# Redesigning a nanobody against TusB

The target is the sulfurtransferase complex subunit TusB from Gammaproteobacteria.

Target sequence: MSDATVHLIQKSPFDGQALESCLRVCAPNDLIVLMYDAVYAATMPRQWPATAVYALADDVSARGISDKLQRGIDTIDYTGLVELCAAHRHSQSWF

Starting nanobody, numbered sequentially along the chain: DVQLVESGGGLVQAGGSLRLSCAASGFTFSTYSMYWGRQAPGKGREWVSGINAEDGRTAYASSVKGRFTISRDNAKNTLYLQMNNLKPEDTALYYCVKSYGINGPGILPSDLIAYWGQGTQVTVSS

Structure prediction before any mutation:
Amino acid sequence: MSDATVHLIQKSPFDGQALESCLRVCAPNDLIVLMYDAVYAATMPRQWPATAVYALADDVSARGISDKLQRGIDTIDYTGLVELCAAHRHSQSWF
Amino acid sequence: DVQLVESGGGLVQAGGSLRLSCAASGFTFSTYSMYWGRQAPGKGREWVSGINAEDGRTAYASSVKGRFTISRDNAKNTLYLQMNNLKPEDTALYYCVKSYGINGPGILPSDLIAYWGQGTQVTVSS
């Protein structure tokens, strides 16, 4: 089980500071999962301070942005998200 | 629960061939990119090959390119690795690997953040 943190981002990058707060404390081996309106951050060019960035597939599809995801961002479904969280010692929700 | 069960390993002479299989269950196999990894004695795990779920693109480590072929059969939930012209340095425990994301972190996973099977031993004698 990894000591890295899985950060679950649940708010739009345009609505509040959930993502920005996460980025201030994110360690290089940490992972980021974008959910709900946070998936819009996956369409924006940016340097991510995490070892992996995922966007929840259902939220990406529901918003019609599947063809707009930035290079290097993967999609993840709920099965994969459960497995990711089970494999890492810590998770943190940001909303 | 995700299960990845590898088979087809064994002892083979240098220059020989083996075909590895990975039986997958507990997830929708056809939607996930899949990979083969290996761990040689006294060394860390390394990525060997990957196959993308969406478009079927394949990628290989430079040490095996041209000798190994990854394939999948979605109807049988099975991943394969055809290994030709085997060399003693190919001796390793070979793992079936599922990424946590649907497509994986590109074609070549950089840090192997993934679910790994139990492995099947391949031993290549000189």

All structures and binding effects here are computed, not measured.

## Y100→F + I102→V + G104→S

These substitutions all fall in the binder's CDR3 loop. Y100 rests against the target's helical E83, L84 and A87. I102 lies against target strand residues T75 and I76, pairing backbones with T75, while G104 makes a backbone hydrogen bond to target D74.

The variant is predicted to bind far worse, and no reliable pose emerges. Losing a hydroxyl, trimming a hydrophobic side chain or stiffening a glycine could each be responsible. The starting sequence remains the working design.

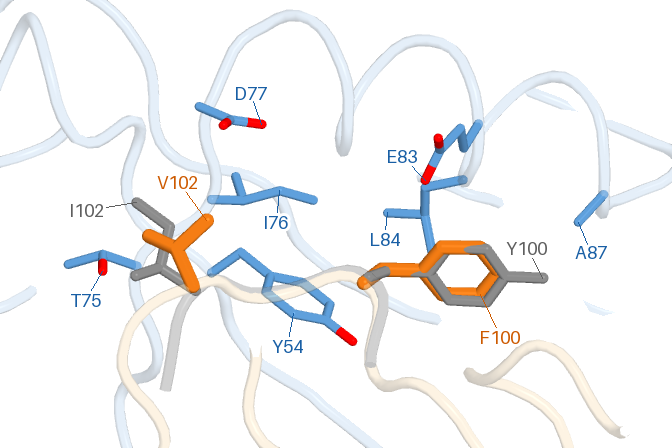
Y100→F and I102→V near target T75, I76, E83 and L84, with old side chains gray, new ones orange and target residues blue. Throughout, dashed lines are the polar contacts of just the one model drawn; the description keeps to bonds found in a majority of the models.

## N103→S + I113→Y

In CDR3, N103 makes a backbone hydrogen bond to target D74, and I113 nestles against target L31 and T51.

Against the working design, this variant wins on predicted affinity by a wide margin. S103 keeps the D74 bond and adds one to target T75. Y113 has no lasting contact, but binder L112 now meets target L31, and I102 gains a backbone bond to D74. Meanwhile, binder V2 leaves target E83, and binder R57 sits near the like-charged target R71.

The loop may be settling more snugly along the target strand, though neither substitution can take sole credit. Both carry forward.

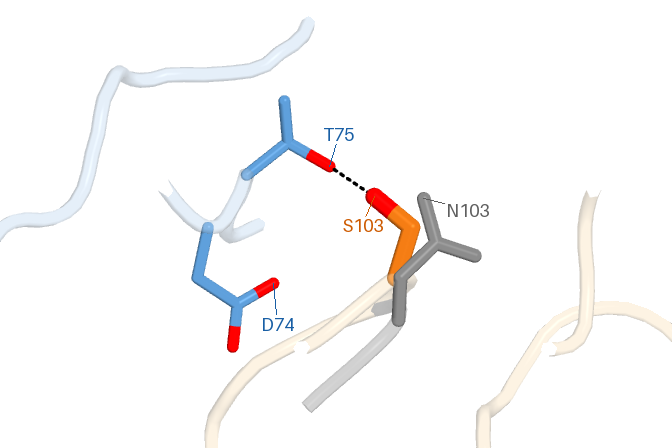
N103→S beside target D74 and T75.

## S103→T + L112→P

Binder S103 hydrogen-bonds to target D74 and T75, while L112 covers target L31, T51 and A52.

Swap these in and the model expects a much weaker binder, with no convincing pose. Proline restricts the backbone and threonine adds a branch close to it, so either might distort the loop.

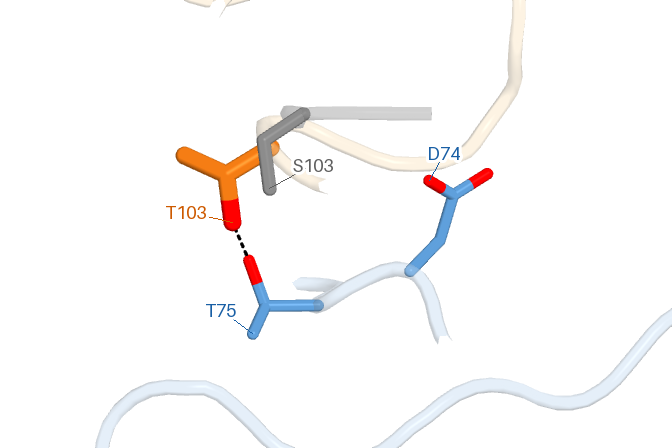
S103→T beside target D74 and T75.

## E54→R + S103→N + G104→L

Binder E54, in CDR2, has no persistent target contact. S103 bonds to target D74 and T75, and G104 makes only a backbone bond to D74.

The predicted effect on binding is favorable. R54 still stays clear of the target, and the restored N103 keeps serine's bonds. L104 retains the backbone bond and also lies against target G72, I73 and D74.

That extra buried surface is a plausible source of the gain, although the substitutions are not tested separately. This becomes the working design.

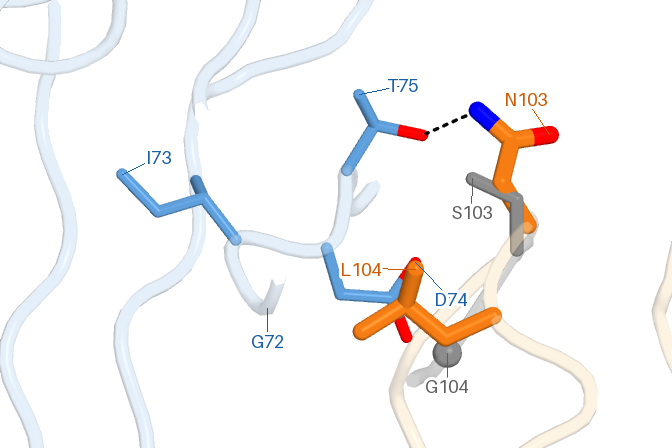
S103→N and G104→L along target G72, I73, D74 and T75.

## S99→D + I102→L + L112→Y

S99, in CDR3, makes no regular contact. Binder I102 now forms backbone bonds with target D74 and T75 and lies along T75, I76 and D77. L112 touches target L31 and T51.

From what the model says, this combination greatly diminishes binding, and its placement is uncertain. Leucine branches differently from isoleucine and may suit the strand less well, while the added charge or bulk could also interfere.

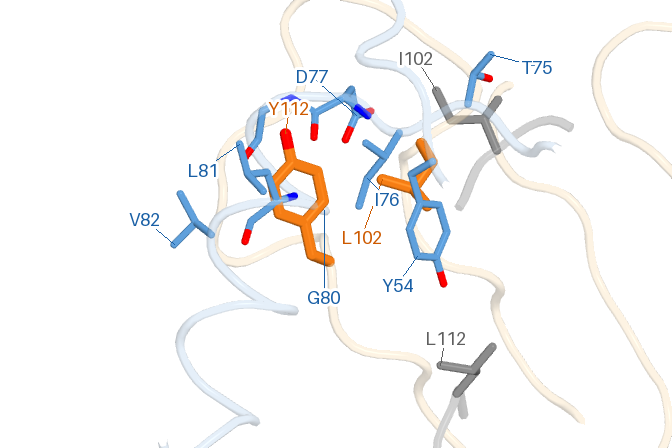
I102→L and L112→Y overlaid on the working design's pose, near target Y54, T75, I76 and L81.

## Y100→E + I102→M

Binder Y100 covers target E83, L84 and A87, and I102 follows the target strand around T75.

Here the prediction is much poorer binding. The nanobody adopts a different pose, in which neither new residue holds a contact. Glutamate may be repelled by E83, and flexible methionine may brace the strand pairing less well.

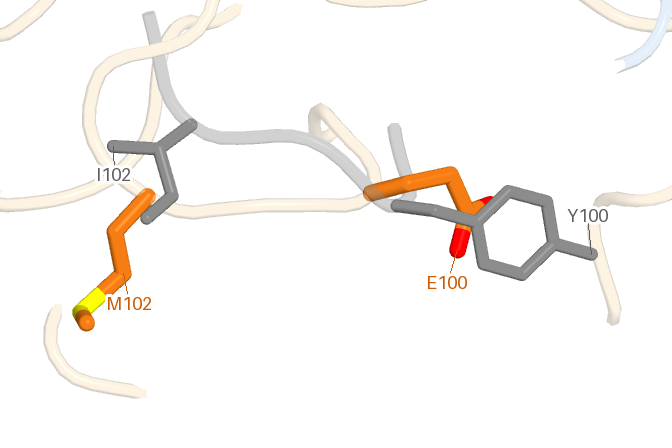
I102→M and Y100→E, with the previous binder overlaid on the variant's pose.

## G101→S + L104→E + D111→E

In CDR3, G101 just grazes target Y54, D74 and T75. L104 lies over target G72, I73 and D74, and D111 has no stable contact.

This variant loses heavily to the working design on predicted affinity. S101 meets Y54 and D74 and hydrogen-bonds to the latter, but binder I102 loses its own backbone bond to D74. E104 keeps its contacts with D74 while giving up G72 and I73, and E111 stays out of contact.

The new hydrogen bond probably cannot repay the lost contacts and the placing of an acid beside D74.

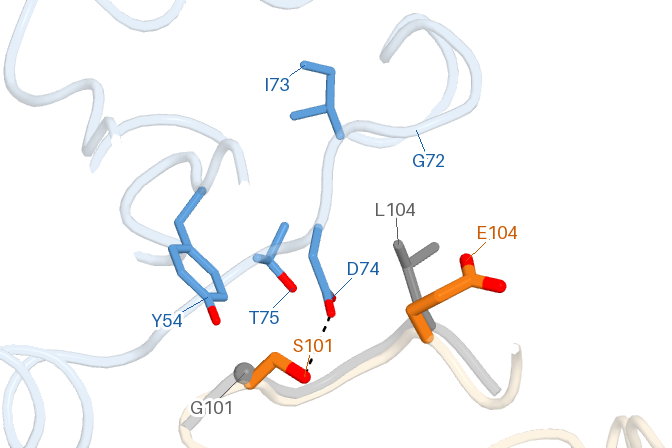
L104→E and G101→S near target Y54 and G72 through T75.

## Y32→E + S99→T

Y32, in CDR1, leans on target D77 and hydrogen-bonds to it. Binder S99 has no consistent partner.

With these substitutions, the binder is expected to be far weaker, and the model cannot settle on a pose. Replacing a hydrogen-bond donor with a negative charge near D77 is a likely cause, though threonine may contribute.

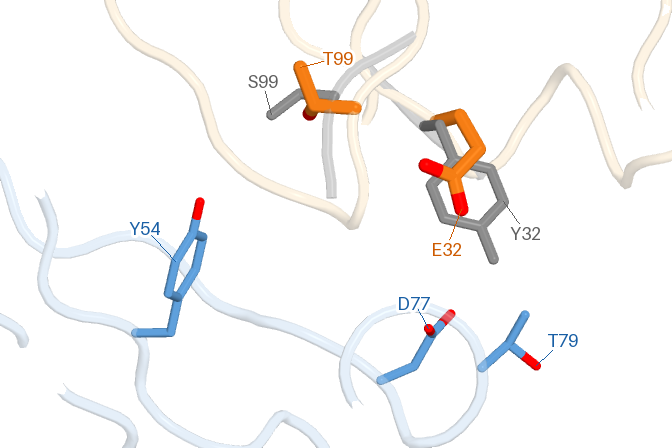
Y32→E and S99→T overlaid on the working design's pose, near target Y54, D77 and T79.

## Y100→R + I102→E

Binder Y100 sits on the target helix at E83, L84 and A87, with I102 alongside target T75, I76 and D77.

The computed verdict is strongly unfavorable, with no dependable pose. Arginine could in principle pair with E83, but both substitutions put charge where uncharged side chains were packing, which is probably costly.

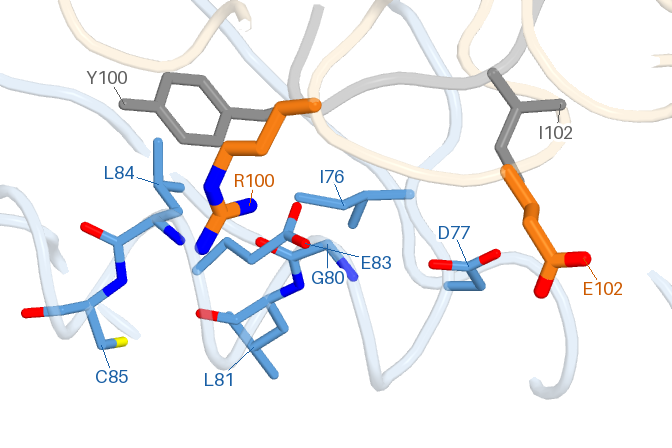
Y100→R and I102→E overlaid on the working design's pose, near target I76, D77, E83 and L84.

## G101→W + L112→M

Binder G101 brushes target Y54, D74 and T75, while L112 rests on target L31 and T51.

The model suggests that this pair sharply reduces binding, and it offers no trustworthy pose. Glycine's light contact may reflect a tight space that cannot take tryptophan. Methionine's share is unknown.

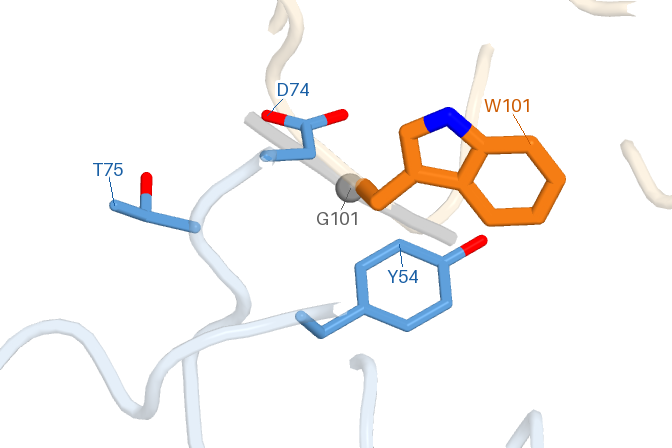
G101→W overlaid on the working design's pose, near target Y54, D74 and T75.

## Y32→S + I102→R + L112→D

Binder Y32 bonds to target D77, I102 runs along the strand at target T75, and L112 meets target L31 and T51.

This variant is predicted to bind much worse and has no clear pose. Serine is probably too short to replace tyrosine, and charged groups seem poor stand-ins for the hydrophobic side chains.

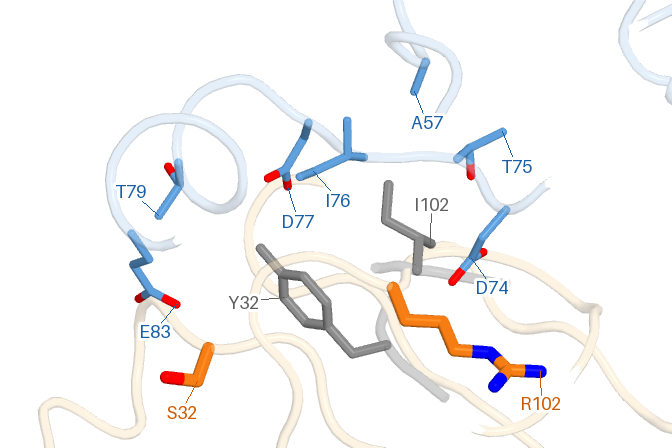
I102→R and Y32→S near target D74 through D77.

## Y100→R + G101→W + I102→L

These consecutive binder residues span the target helix at E83, L84 and A87 and the strand around D74 and T75.

On predicted affinity, the variant falls far behind the working design, without a credible pose. Each substitution has already appeared in a weaker variant, and together they may disrupt the loop's fit to both surfaces.

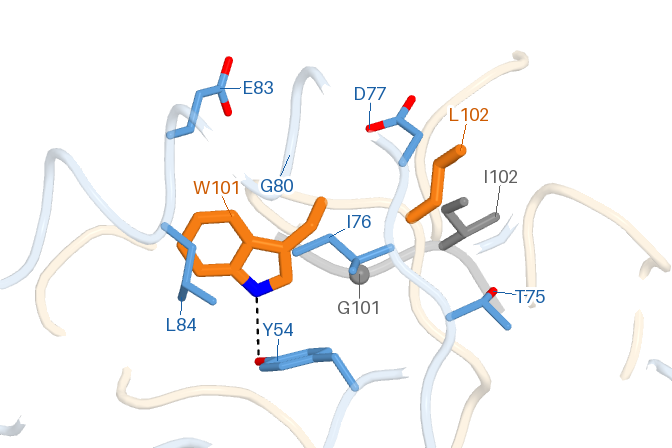
I102→L and G101→W near target Y54, T75, I76 and L84.

## Y32→F + L112→D

Binder Y32 both touches and hydrogen-bonds to target D77, and L112 sits against target L31 and T51.

Make these substitutions and the modelled binder ends up far weaker, its position unresolved. Phenylalanine keeps the ring but lacks the bonding hydroxyl, and aspartate is a poor partner for L31. Either could explain the drop.

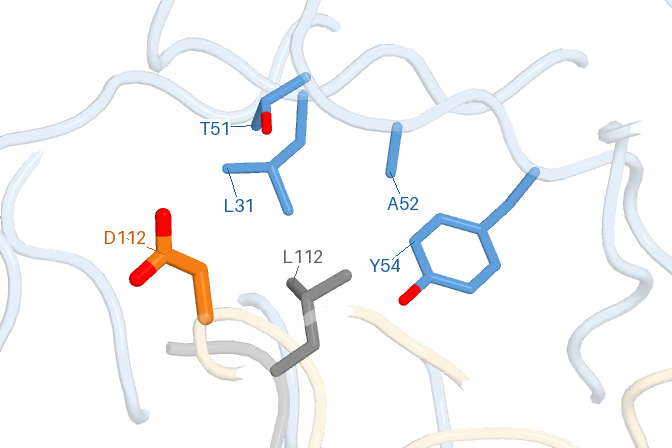
L112→D near target L31, T51, A52 and Y54.

## Y32→K + G101→L + L112→M

Binder Y32 engages target D77, G101 skims target Y54, D74 and T75, and L112 contacts target L31 and T51.

The computed effect is very unfavorable, and no pose is well supported. Any attraction between lysine and D77 seems insufficient, perhaps because the ring is gone or leucine crowds position 101.

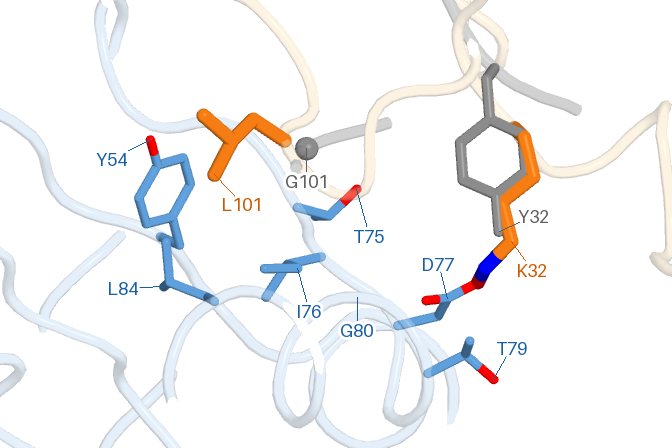
G101→L and Y32→K near target Y54, T75 and D77.

## I102→N + Y115→R

Binder I102 lines the target strand at T75 and I76. Y115, at the end of CDR3, rests on target E83 and hydrogen-bonds to it.

According to the model, binding likely falls steeply, and the pose is in doubt. Asparagine gives up hydrophobic surface, and arginine may not reproduce tyrosine's fit despite complementing E83's charge.

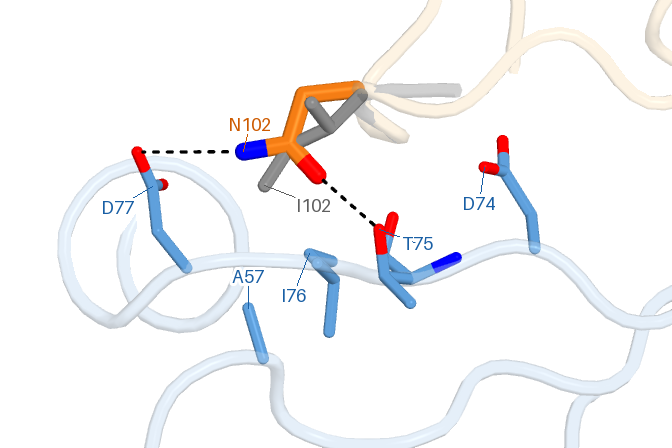
I102→N near target A57 and D74 through D77.

## Y100→K + G101→T + I102→R

Binder Y100, G101 and I102 run from the target helix at E83, L84 and A87 to the strand around T75.

The forecast is far worse binding, with no secure placement. Although target D74, D77 and E83 are acidic, added positive charge apparently cannot replace a close fit here.

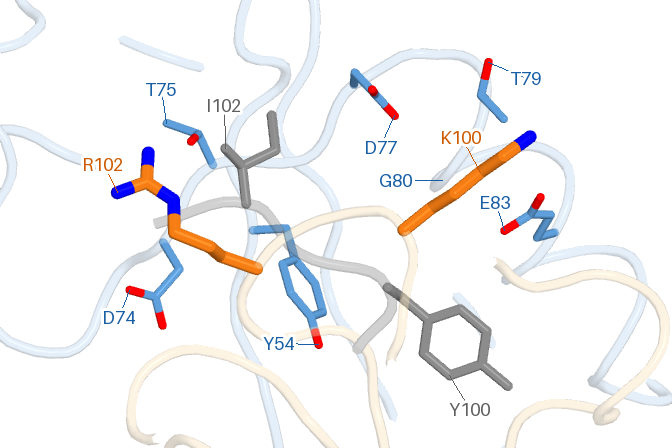
I102→R and Y100→K near target D74, T75, D77 and E83.

## G101→N + L104→Y + Y115→F

Binder G101 lightly touches target Y54, D74 and T75. L104 covers target G72, I73 and D74, and Y115 bonds to target E83.

Against the working design, this variant loses badly on predicted affinity and lacks a reliable pose. Crowding at 101 or 104 could be responsible, as could losing Y115's hydroxyl.

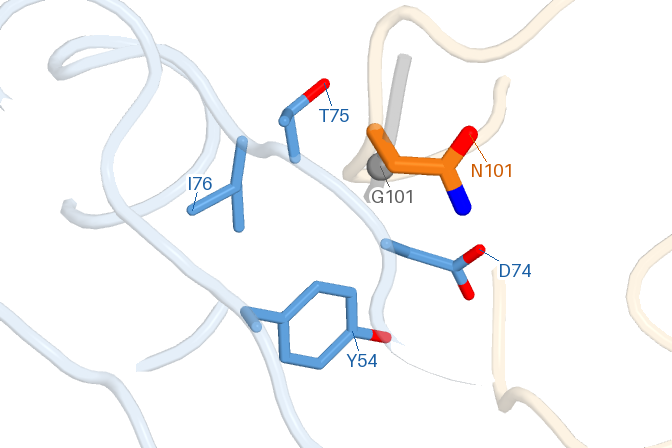
G101→N near target Y54, D74, T75 and I76.

## What TusB wants from a binder

The best design carries E54→R + G104→L + I113→Y, with position 103 back to asparagine. It is predicted to bind far better than the starting nanobody, and its interface is modelled with confidence.

Best design: DVQLVESGGGLVQAGGSLRLSCAASGFTFSTYSMYWGRQAPGKGREWVSGINARDGRTAYASSVKGRFTISRDNAKNTLYLQMNNLKPEDTALYYCVKSYGINLPGILPSDLYAYWGQGTQVTVSS

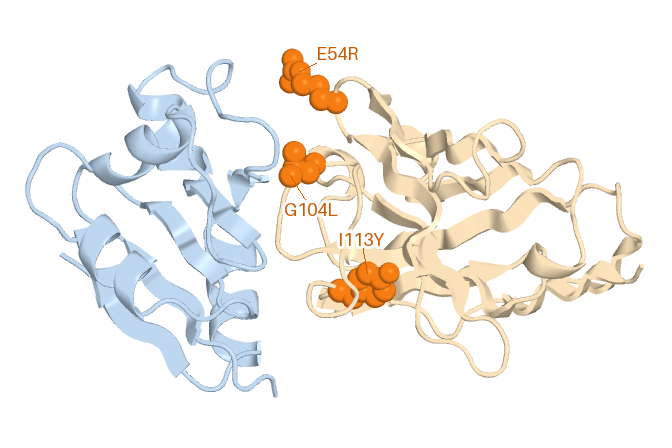
The complete final complex, with the target pale blue, the binder pale orange and side chains that differ from the start as orange spheres.

The predictions favor a CDR3 that follows the target strand, with binder positions 102 to 104 making backbone bonds to D74 and T75. They prefer isoleucine at 102, accept asparagine or serine at 103 to bond with T75, and favor leucine at 104 to cover target G72 and I73. Glycine at 101 seems to let the loop lie close.

Around this core, binder Y100 covers target E83, L84 and A87, and L112 covers target L31 and T51. Binder Y32 and Y115 offer rings and hydroxyls to target D77 and E83 respectively, and binder K98 forms a salt bridge with E83. R54 and Y113 belong to variants with better predicted binding, but have no steady contacts to explain a role.

The predictions argue against side chains at 101, charges in place of the packing residues, and even conservative swaps of the contacting tyrosines, I102 or L112. Because substitutions always come in groups, these preferences are inferences rather than isolated effects.